The surface this binder covers is a largely nonpolar patch on the BaiN-like insert domain-containing protein from Flavobacteriaceae. A target helix displays proline, leucine, lysine and phenylalanine side chains, while neighboring strands and loops add further hydrophobic groups and some charges. All structures and effects on binding described here are computed estimates, and none has been tested experimentally.

Target sequence: MIATGSNPKIWKLLESLGHTVAQPVPSLFTFNIKDDRIIDIPGVVALNVEVTVVDTNLWSEGPLLITHWGMSAPAILKLSAFGAIELAKRDYKFAIEVNFIRQDFDTCMDALKTLKLDLAKKTVFKSTQFDLPKRLWHKLVLASQMAEDTRWADLNKVQLEALAGQLTAATFHVDGKSTFKEEFVTAGGVNLKEVNFKTFESKKHENLYFAGGEVLNIDAVTGGFNFQNAWTSGFIVSKAITGLG

Starting 65-residue minibinder: MSKSQIHGLLMRFYIANGGSKEKFLEFAATLSEEDREFAIDFIKIFFGEATQESVKKFYEAAEND

Predicted starting complex, target first:
């Protein structure tokens, strides 16, 4: 794993050469969450969730994977990328709201009221709904002020509302981040408007070339990253330095 | 590349191009055959018919390689 934010000398050199450098922060990370609803079900995937960072305009959608340490997969990784600067400002301590079923609360309440009638004699716990994984359904039901033997017919308004809340607006508290194994990525770096997209040459200095995503601001990258060019950025920066001396 | 490294590369490209499927497919065509197979799985998850199993398998591969 190469972390572009770990070498402040390279960022200062690039700024001294006239490049605009956004200060690098971690990107493409997973969320650390300790919560009874997920702690015992790593490996469970909810396919069509919406995730919002509370008190922000940051949201995402997609599959969500429950891990041993919290949450991952596209819904989370997209937030960690688009919100990298904002989440860093919060020191990776923030609340998220998860809608596991992509329905608003009222639509969910109507569906639950129908299920109360249609599945009256069944227990809620054993009657998995909304195409959710069984193990996740179990955790959300038990978090909704009901027992394993609670039947649909016996749900009161408070229990229906609690279940609808768990399905459409479940709050989780993130305390920290974890990177993918050996892939550590940052947001920030050199503004890509200052780089030739076909050659990766600096538009500010002749014969200075950039390679690898570690140096470039991922928000403006148009393509061209590959592992073969990583050594080139190290060589090119060195060539520019020696050309000054 | 390891699957962790190719995952990071694919995510960087995805984010940088605003999630454009067309631009992503053009990029994926430039990859080696081995990396392209991983990119096809990425396409299924981000642009297509993800399943609970395919998402789990994909991220297990990215974490373990």
């Amino acid at each position: 794993m190469i972390a572009t934010g770990s070498n402040p000398k390279i960022w200062k050199l690039l700024e001294s050469l006239g490049h605009t450098v956004a200060q690098p922060v971690p990107s493409l990370f997973t969320f650390n969450i300790k919560d009874d609803r997920i702690i015992d079900i790593p490996g469970v995937v909810a396919l069509n969730v919406e995730v919002t960072v509370v008190d922000t305009n940051l949201w995402s959608e997609g599959p969500l994977l429950i891990t041993h340490w919290g949450m991952s997969a596209p819904a989370i990784l997209k937030l960690s990328a688009f919100g990298a600067i904002e989440l860093a400002k919060r020191d990776y301590k923030f609340a998220i709201e998860v809608n596991f079923i992509r329905q608003d609360f009222d639509t969910c309440m109507d569906a639950l009221k129908t299920l109360k009638l249609d599945l009256a004699k069944k227990t809620v716990f054993k009657s998995t709904q909304f195409d959710l994984p069984k193990r996740l359904w179990h955790k959300l039901v038990l978090a909704s002020q009901m027992a394993e033997d609670t039947r649909w017919a016996d749900l009161n308004k408070v229990q229906l509302e609690a279940l609808a809340g768990q399905l459409t607006a479940a709050t989780f508290h993130v305390d920290g981040k974890s990177t993918f194994k050996e892939e550590f990525v940052t947001a920030g770096g050199v503004n890509l408007k200052e780089v030739n997209f076909k050659t990766f040459e600096s538009k500010k200095h002749e014969n200075l070339y950039f390679a690898g995503g570690e140096v470039l601001n991922i928000d403006a990258v148009t393509g061209g990253f590959n592992f073969q060019n990583a050594w080139t950025s190290g060589f090119i920066v060195s060539k520019a330095i020696t050309g000054l001396g | 590349m390891s699957k962790s490294q190719i995952h990071g590369l694919l995510m960087r490209f995805y984010i940088a191009n605003g999630g454009s499927k067309e631009k992503f497919l053009e990029f994926a065509a430039t990859l080696s055959e081995e990396d392209r197979e991983f990119a096809i799985d990425f396409i299924k998850i981000f642009f297509g018919e993800a399943t609970q199993e395919s998402v789990k398998k994909f991220y297990e591969a990215a974490e373990n390689d």

At the start, the binder's first helix lays M11 against target L28 and L77, with Y14 and I15 along the target helix. Binder I45 and F46, on the third helix, meet target P74, and the fourth helix stretches from target V45 to F180. Each round adds mutations to the incumbent, the best design so far, and is judged against it.

Round 1 makes A16I+Q52F+D65V, which is expected to hurt binding. Binder F52 meets the same target residues as the glutamine did, V45, L47 and P133, so the larger ring finds no new partner. I16 reaches target I218 and F227, which the alanine did not, while V65 loses the aspartate's faint contact with target K181. Added hydrophobic surface does not pay here, and the starting design stays.

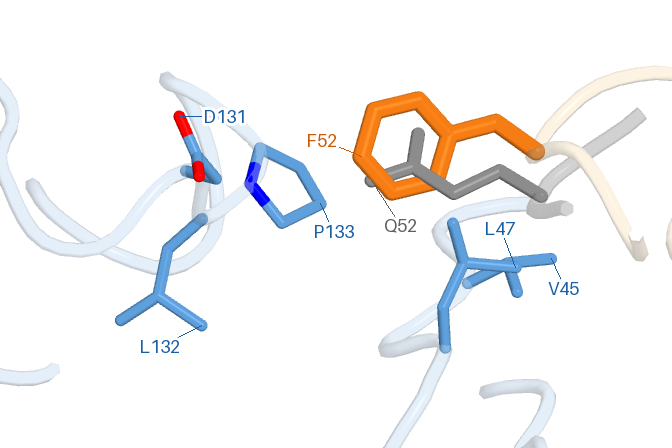
Q52F beside target V45, L47 and P133, with the old side chain gray, the new one orange and target residues blue, as in all the close-ups. Throughout, dashed lines are the polar contacts of just the one model drawn; the discussion ignores those that don't recur across predictions.

In round 2, S4Q+N17H+K56N underperforms badly in silico. Binder S4 had grazed the target loop from F180 to E183, K56 had rested against target G43, and N17 had no lasting partner. The variant cannot be placed reliably on the target, so there are no new contacts to interpret, and it is dropped.

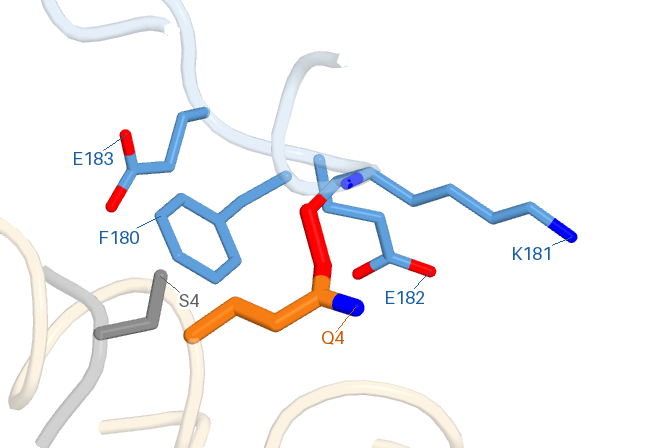
S4Q next to target F180, K181, E182 and E183.

Round 3 brings M11Q+A16R, predicted to destabilize the complex severely. Methionine had bridged target L28 and L77, whereas glutamine keeps only L28. A polar amide is plausibly a poor substitute for a thioether between leucines. Binder R16 gains contact with target D219, a seemingly good charge match, but the pair is still discarded.

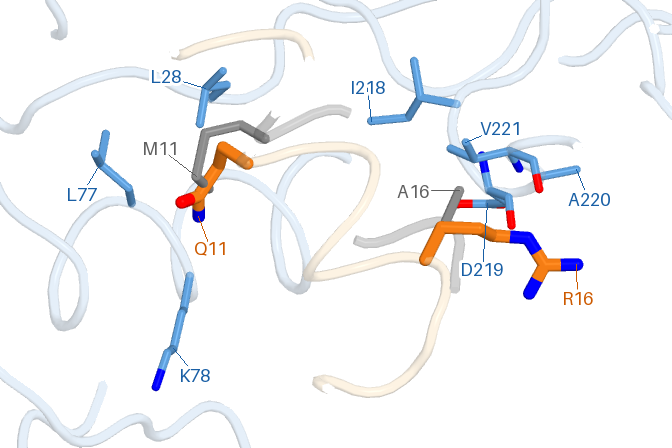
M11Q and A16R with target L28, L77, K78 and D219.

Q5H+G8M+D35I, in round 4, is predicted to be harmless but no help. Binder H5 picks up target E182, and M8 leans on target V185 where the glycine only brushed L28 and E183. Position 35 stays off the interface. The binder also shifts, which may offset the new contacts, and the incumbent is unchanged.

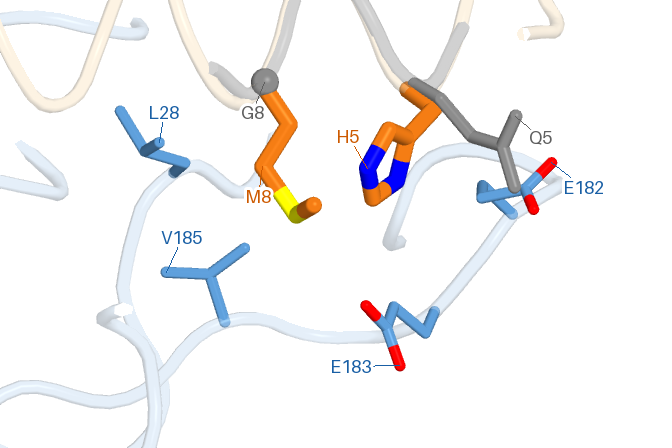
Q5H and G8M near target L28, E182, E183 and V185.

Round 5 tests M1I+Q52N, and the pair is expected to reduce affinity. Asparagine, a methylene shorter than glutamine, holds target V45 and L47 but loses P133. The binder moves, bringing its F46 against target K78, and position 1 has no regular partner either way. Shorter reach at 52 is a possible cause, though it is not tested alone. Neither mutation is kept.

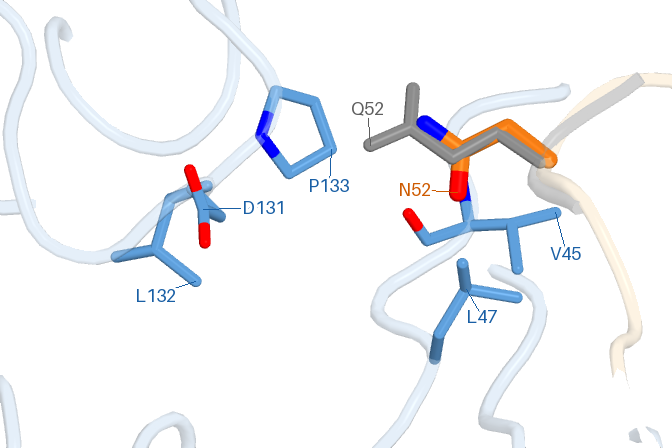
Q52N with target V45, L47 and P133.

With N17I+Y59E, round 6 is predicted to be very harmful. Binder Y59 had nestled among target A73, P74, L77 and F180, while N17 was outside the interface. The rejected variant has no dependable binding position. Putting a carboxylate in that nonpolar hollow is the likelier cause, since it removes the ring and demands costly dehydration of a charge.

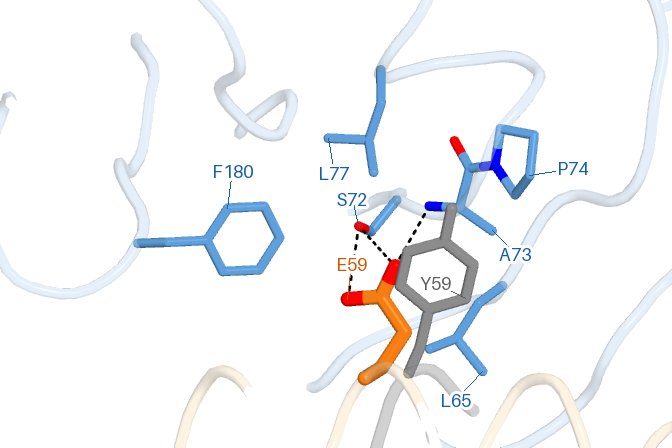
Y59E among target L65, A73, P74, L77 and F180.

Round 7 introduces Y14F+A62S, which underperforms the incumbent in silico. Binder F14 still lies against target K78 and S62 against target F180, and binder F46 gains K78. The contacts do not explain the setback. The missing hydroxyl at 14 or the added one beside a phenyl ring at 62 could matter, and both mutations are left behind.

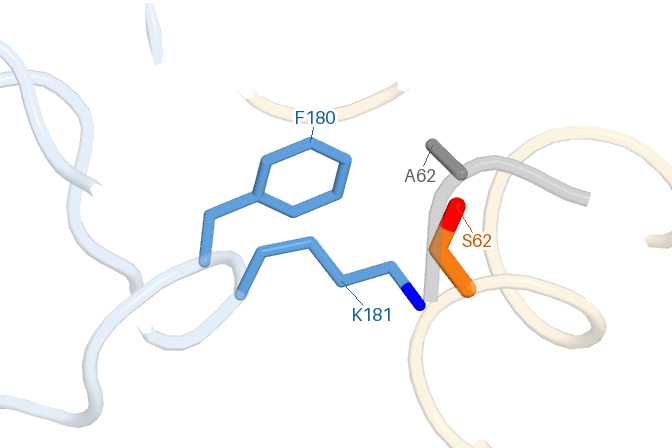
A62S beside target F180 and K181.

For round 8 the mutations are S2K+F46M, and they are expected to enhance affinity. Binder K2 just reaches target E182, which the serine did not, placing opposite charges near each other. M46 keeps the phenylalanine's contact with target P74, and its flexible chain may fit the proline ring more easily. Either or both could be responsible, and the variant becomes the incumbent.

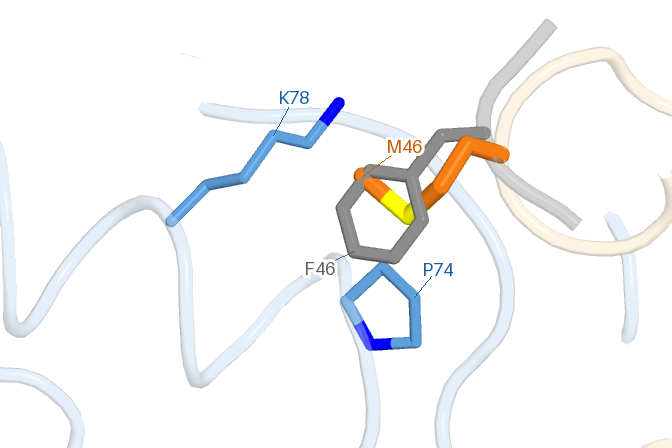
F46M with target P74 and K78.

Round 9 adds L9F+A16P+I45F, a set expected to hurt substantially. Binder F9 now meets target F200, and P16 meets target F82, I218 and F225, although neither position had a regular partner before. F45 stays against target P74. These contacts belong to a different binding arrangement, however, so they are not simple gains. Proline lacks the backbone NH that a helix uses and may distort the first helix. The set is rejected.

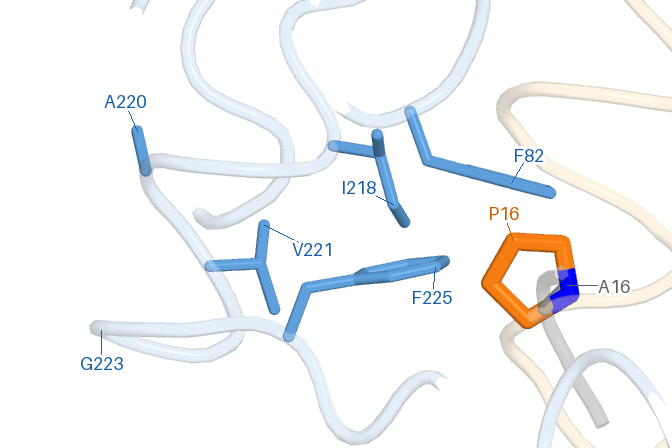
A16P near target F82, I218 and F225.

Q5I+K56A follows in round 10 and is expected to leave affinity about where it is. Binder position 5 swaps a glancing contact with target W231 for an equally light one with E182. A56 only skims target G43 and V45, where the lysine had rested on G43. That lysine contact looks dispensable, unless I5 compensates for it. The incumbent stands.

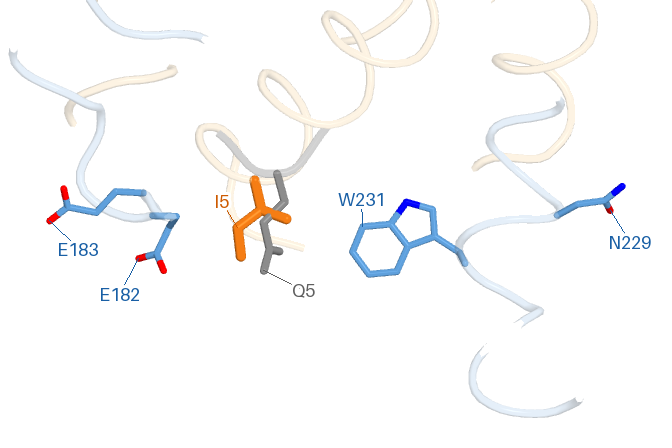
Q5I with target E182, E183 and W231.

In round 11, S4E+R12P+Q52F is predicted to be strongly destabilizing to the complex. In the incumbent, binder R12 lies along target V185 and V221, Q52 covers target V45 and L47, and S4 skirts target F180, E182 and E183. No trustworthy placement emerges for the variant, which is set aside. A mid-helix proline and a new acid near target glutamates are both reasonable suspects.

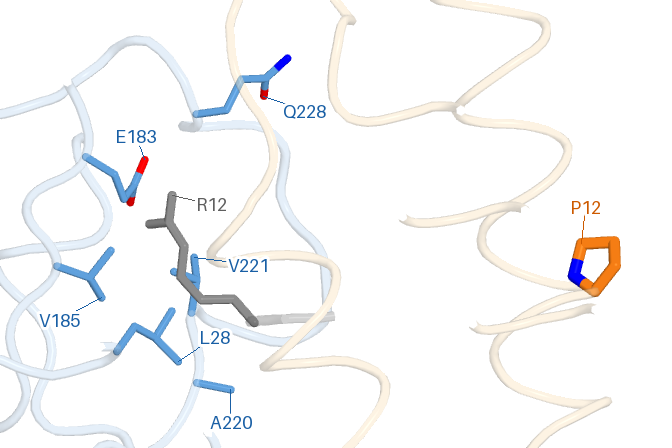
R12P laid onto the earlier design's pose, near target L28, V185 and V221.

Round 12 combines G8S+Y59F and is predicted to be harmful. Binder Y59 now also reaches target L65, but phenylalanine retains only A73, P74 and L77, losing L65 and F180. S8 adds a faint touch on target V185. As the binder shifts, its R12 gains target L28 and its I15 gains K78, while its I45 leaves P74. The tyrosine hydroxyl may help seat the ring, although G8S clouds the comparison. The incumbent remains.

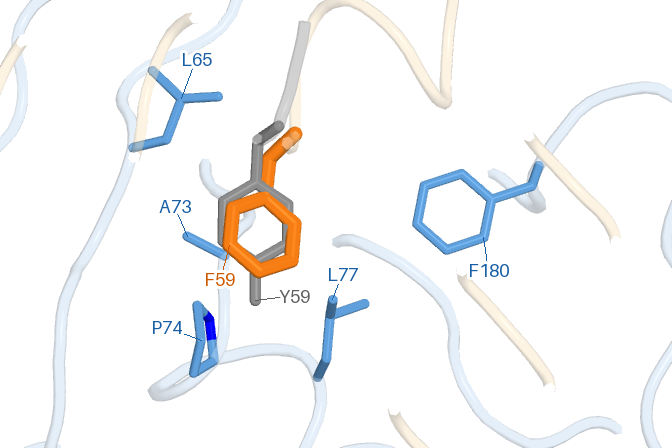
Y59F among target L65, A73, P74, L77 and F180.

M46L+A50L, the pair in round 13, underperforms by a wide margin in silico. Branched L46 only grazes target P74, where methionine sat firmly. Binder L50 presses on target L47 and P63, whereas alanine merely brushed L47. The binder moves and its I15 gains target K78, but its I45, Q52 and V55 lose target P74, L47 and P63, respectively. The extra bulk at 50 may displace its own neighbors, and the pair is not retained.

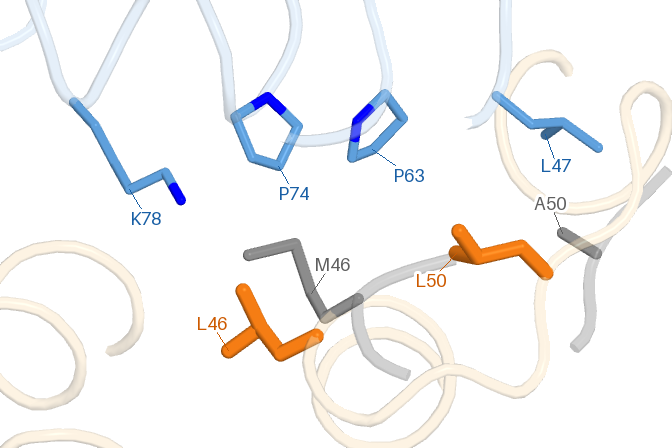
M46L and A50L with target L47, P63, P74 and K78.

Round 14 applies R12Q+I45H, which is expected to reduce affinity sharply. Binder Q12 gives up the arginine's contacts with target V185 and V221 for a light touch on L28. H45 leaves target P74 and hardly reaches P63. In the shifted complex, binder S4, I15 and A62 gain target K181, A81 and F180, and binder K56 loses G43. Both substitutions shed nonpolar packing, which probably outweighs those gains, and neither carries forward.

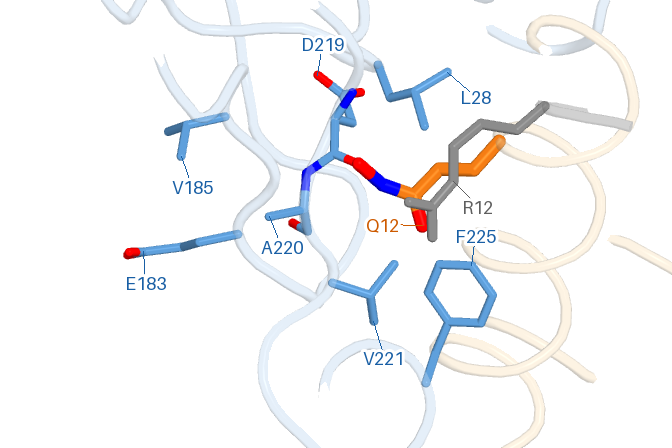
R12Q near target L28, V185 and V221.

Round 15 tries F13L+Y14W+Y59R, and the prediction is that it does serious harm. Binder F13 and Y14 had only light contact with target G224 and K78, whereas Y59 filled the hollow between target L65 and F180. Where this discarded variant would sit is uncertain. Together with Y59E, it suggests that neither charge suits position 59, though other mutations accompany both.

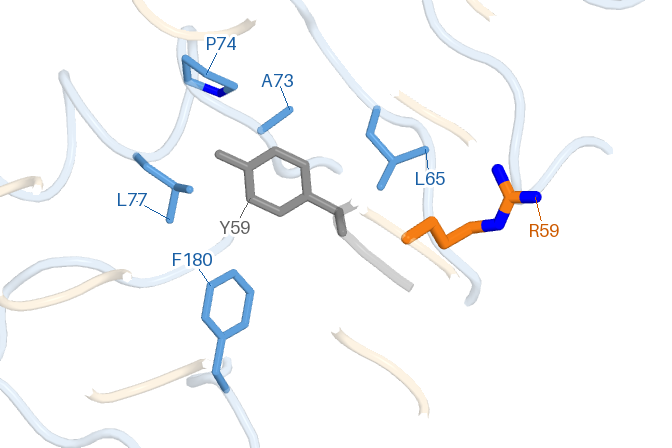
Y59R laid onto the earlier design's pose, among target L65, A73, P74, L77 and F180.

In round 16, Q5I+F24M+A62V is predicted to stabilize the complex. Binder I5 trades the glutamine's slight contact with target W231 for packing against E182. V62 reaches target F180, which A62 no longer touches consistently in the incumbent, and the binder shifts so that its E63 leaves that ring. Valine offers the ring more nonpolar surface than alanine. Position 24 stays off the interface but could act through the fold. Since Q5I brought no gain alongside K56A, its role may depend on context. The three mutations join the incumbent together.

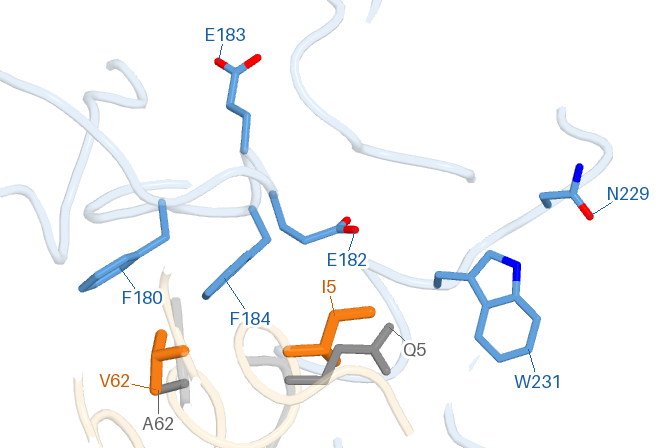
Q5I and A62V with target F180, E182, E183 and W231.

Round 17 makes F13H+F27L, which is predicted to be harmless. Neither binder position has a persistent target contact before or after, consistent with both tolerating these smaller side chains. With nothing gained, the incumbent holds.

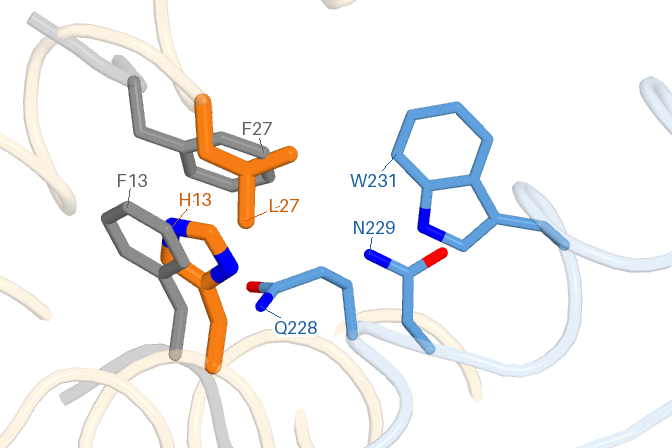
F13H and F27L, shown with target Q228, N229 and W231.

F13H+E37A, in round 18, is expected neither to help nor to hurt. Both binder positions stay clear of the target. Elsewhere binder I15 gains target A81 and binder F42 gains target P74, but these additions bring no evident benefit, and the mutations are not adopted.

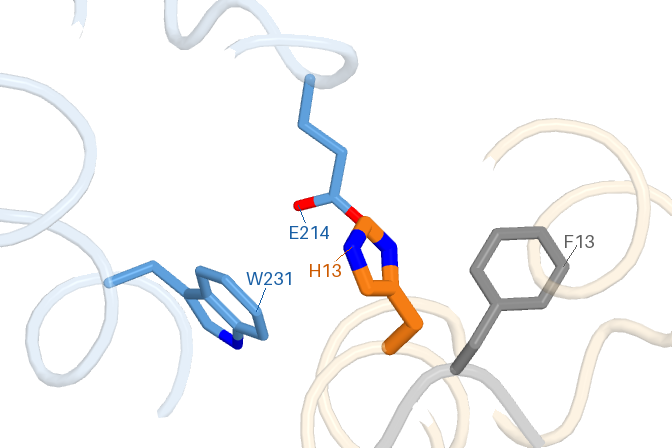
F13H, shown with target E214 and W231.

The best design overall is the incumbent from round 16, carrying S2K+Q5I+F24M+F46M+A62V. It far outperforms the starting design in silico, with a confidently modeled interface.

Final sequence: MKKSIIHGLLMRFYIANGGSKEKMLEFAATLSEEDREFAIDFIKIMFGEATQESVKKFYEAVEND

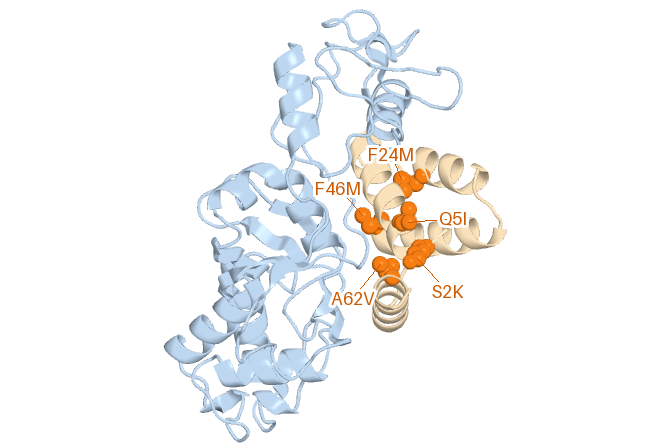
The whole final complex, with the target pale blue, the binder pale orange and side chains that differ from the start as orange spheres.

The predictions favor nonpolar coverage of the target helix and its surroundings, although no mutation was tested alone. Binder Y59 is central, touching target L65, A73, P74, L77 and F180, and every variant that replaces it fares worse. Methionine suits binder position 11, against target L28, L77 and K78, and position 46, against P74 and K78. Binder I45 also covers P74, while Y14 and I15 extend the patch over target K78 and F82.

Toward the edges, the models favor a compact hydrophobic side chain such as valine at binder position 62, sharing target F180 with binder H7. Target E182 accepts a salt bridge from binder K2, with I5 alongside. The long arginine at binder position 12 lies against target L28 and hydrogen-bonds to the backbone of T186. Binder Q52 and V55 are best left in place over target V45, L47 and P63, whereas positions 13 and 56 appear more forgiving.

The predictions argue against a charge at binder position 59, polar replacements at 11 or 45, proline within the first helix, and extra bulk at 16 or 50. A new contact appears worthwhile mainly when the binder can make it while keeping its hold on the hydrophobic center of the site.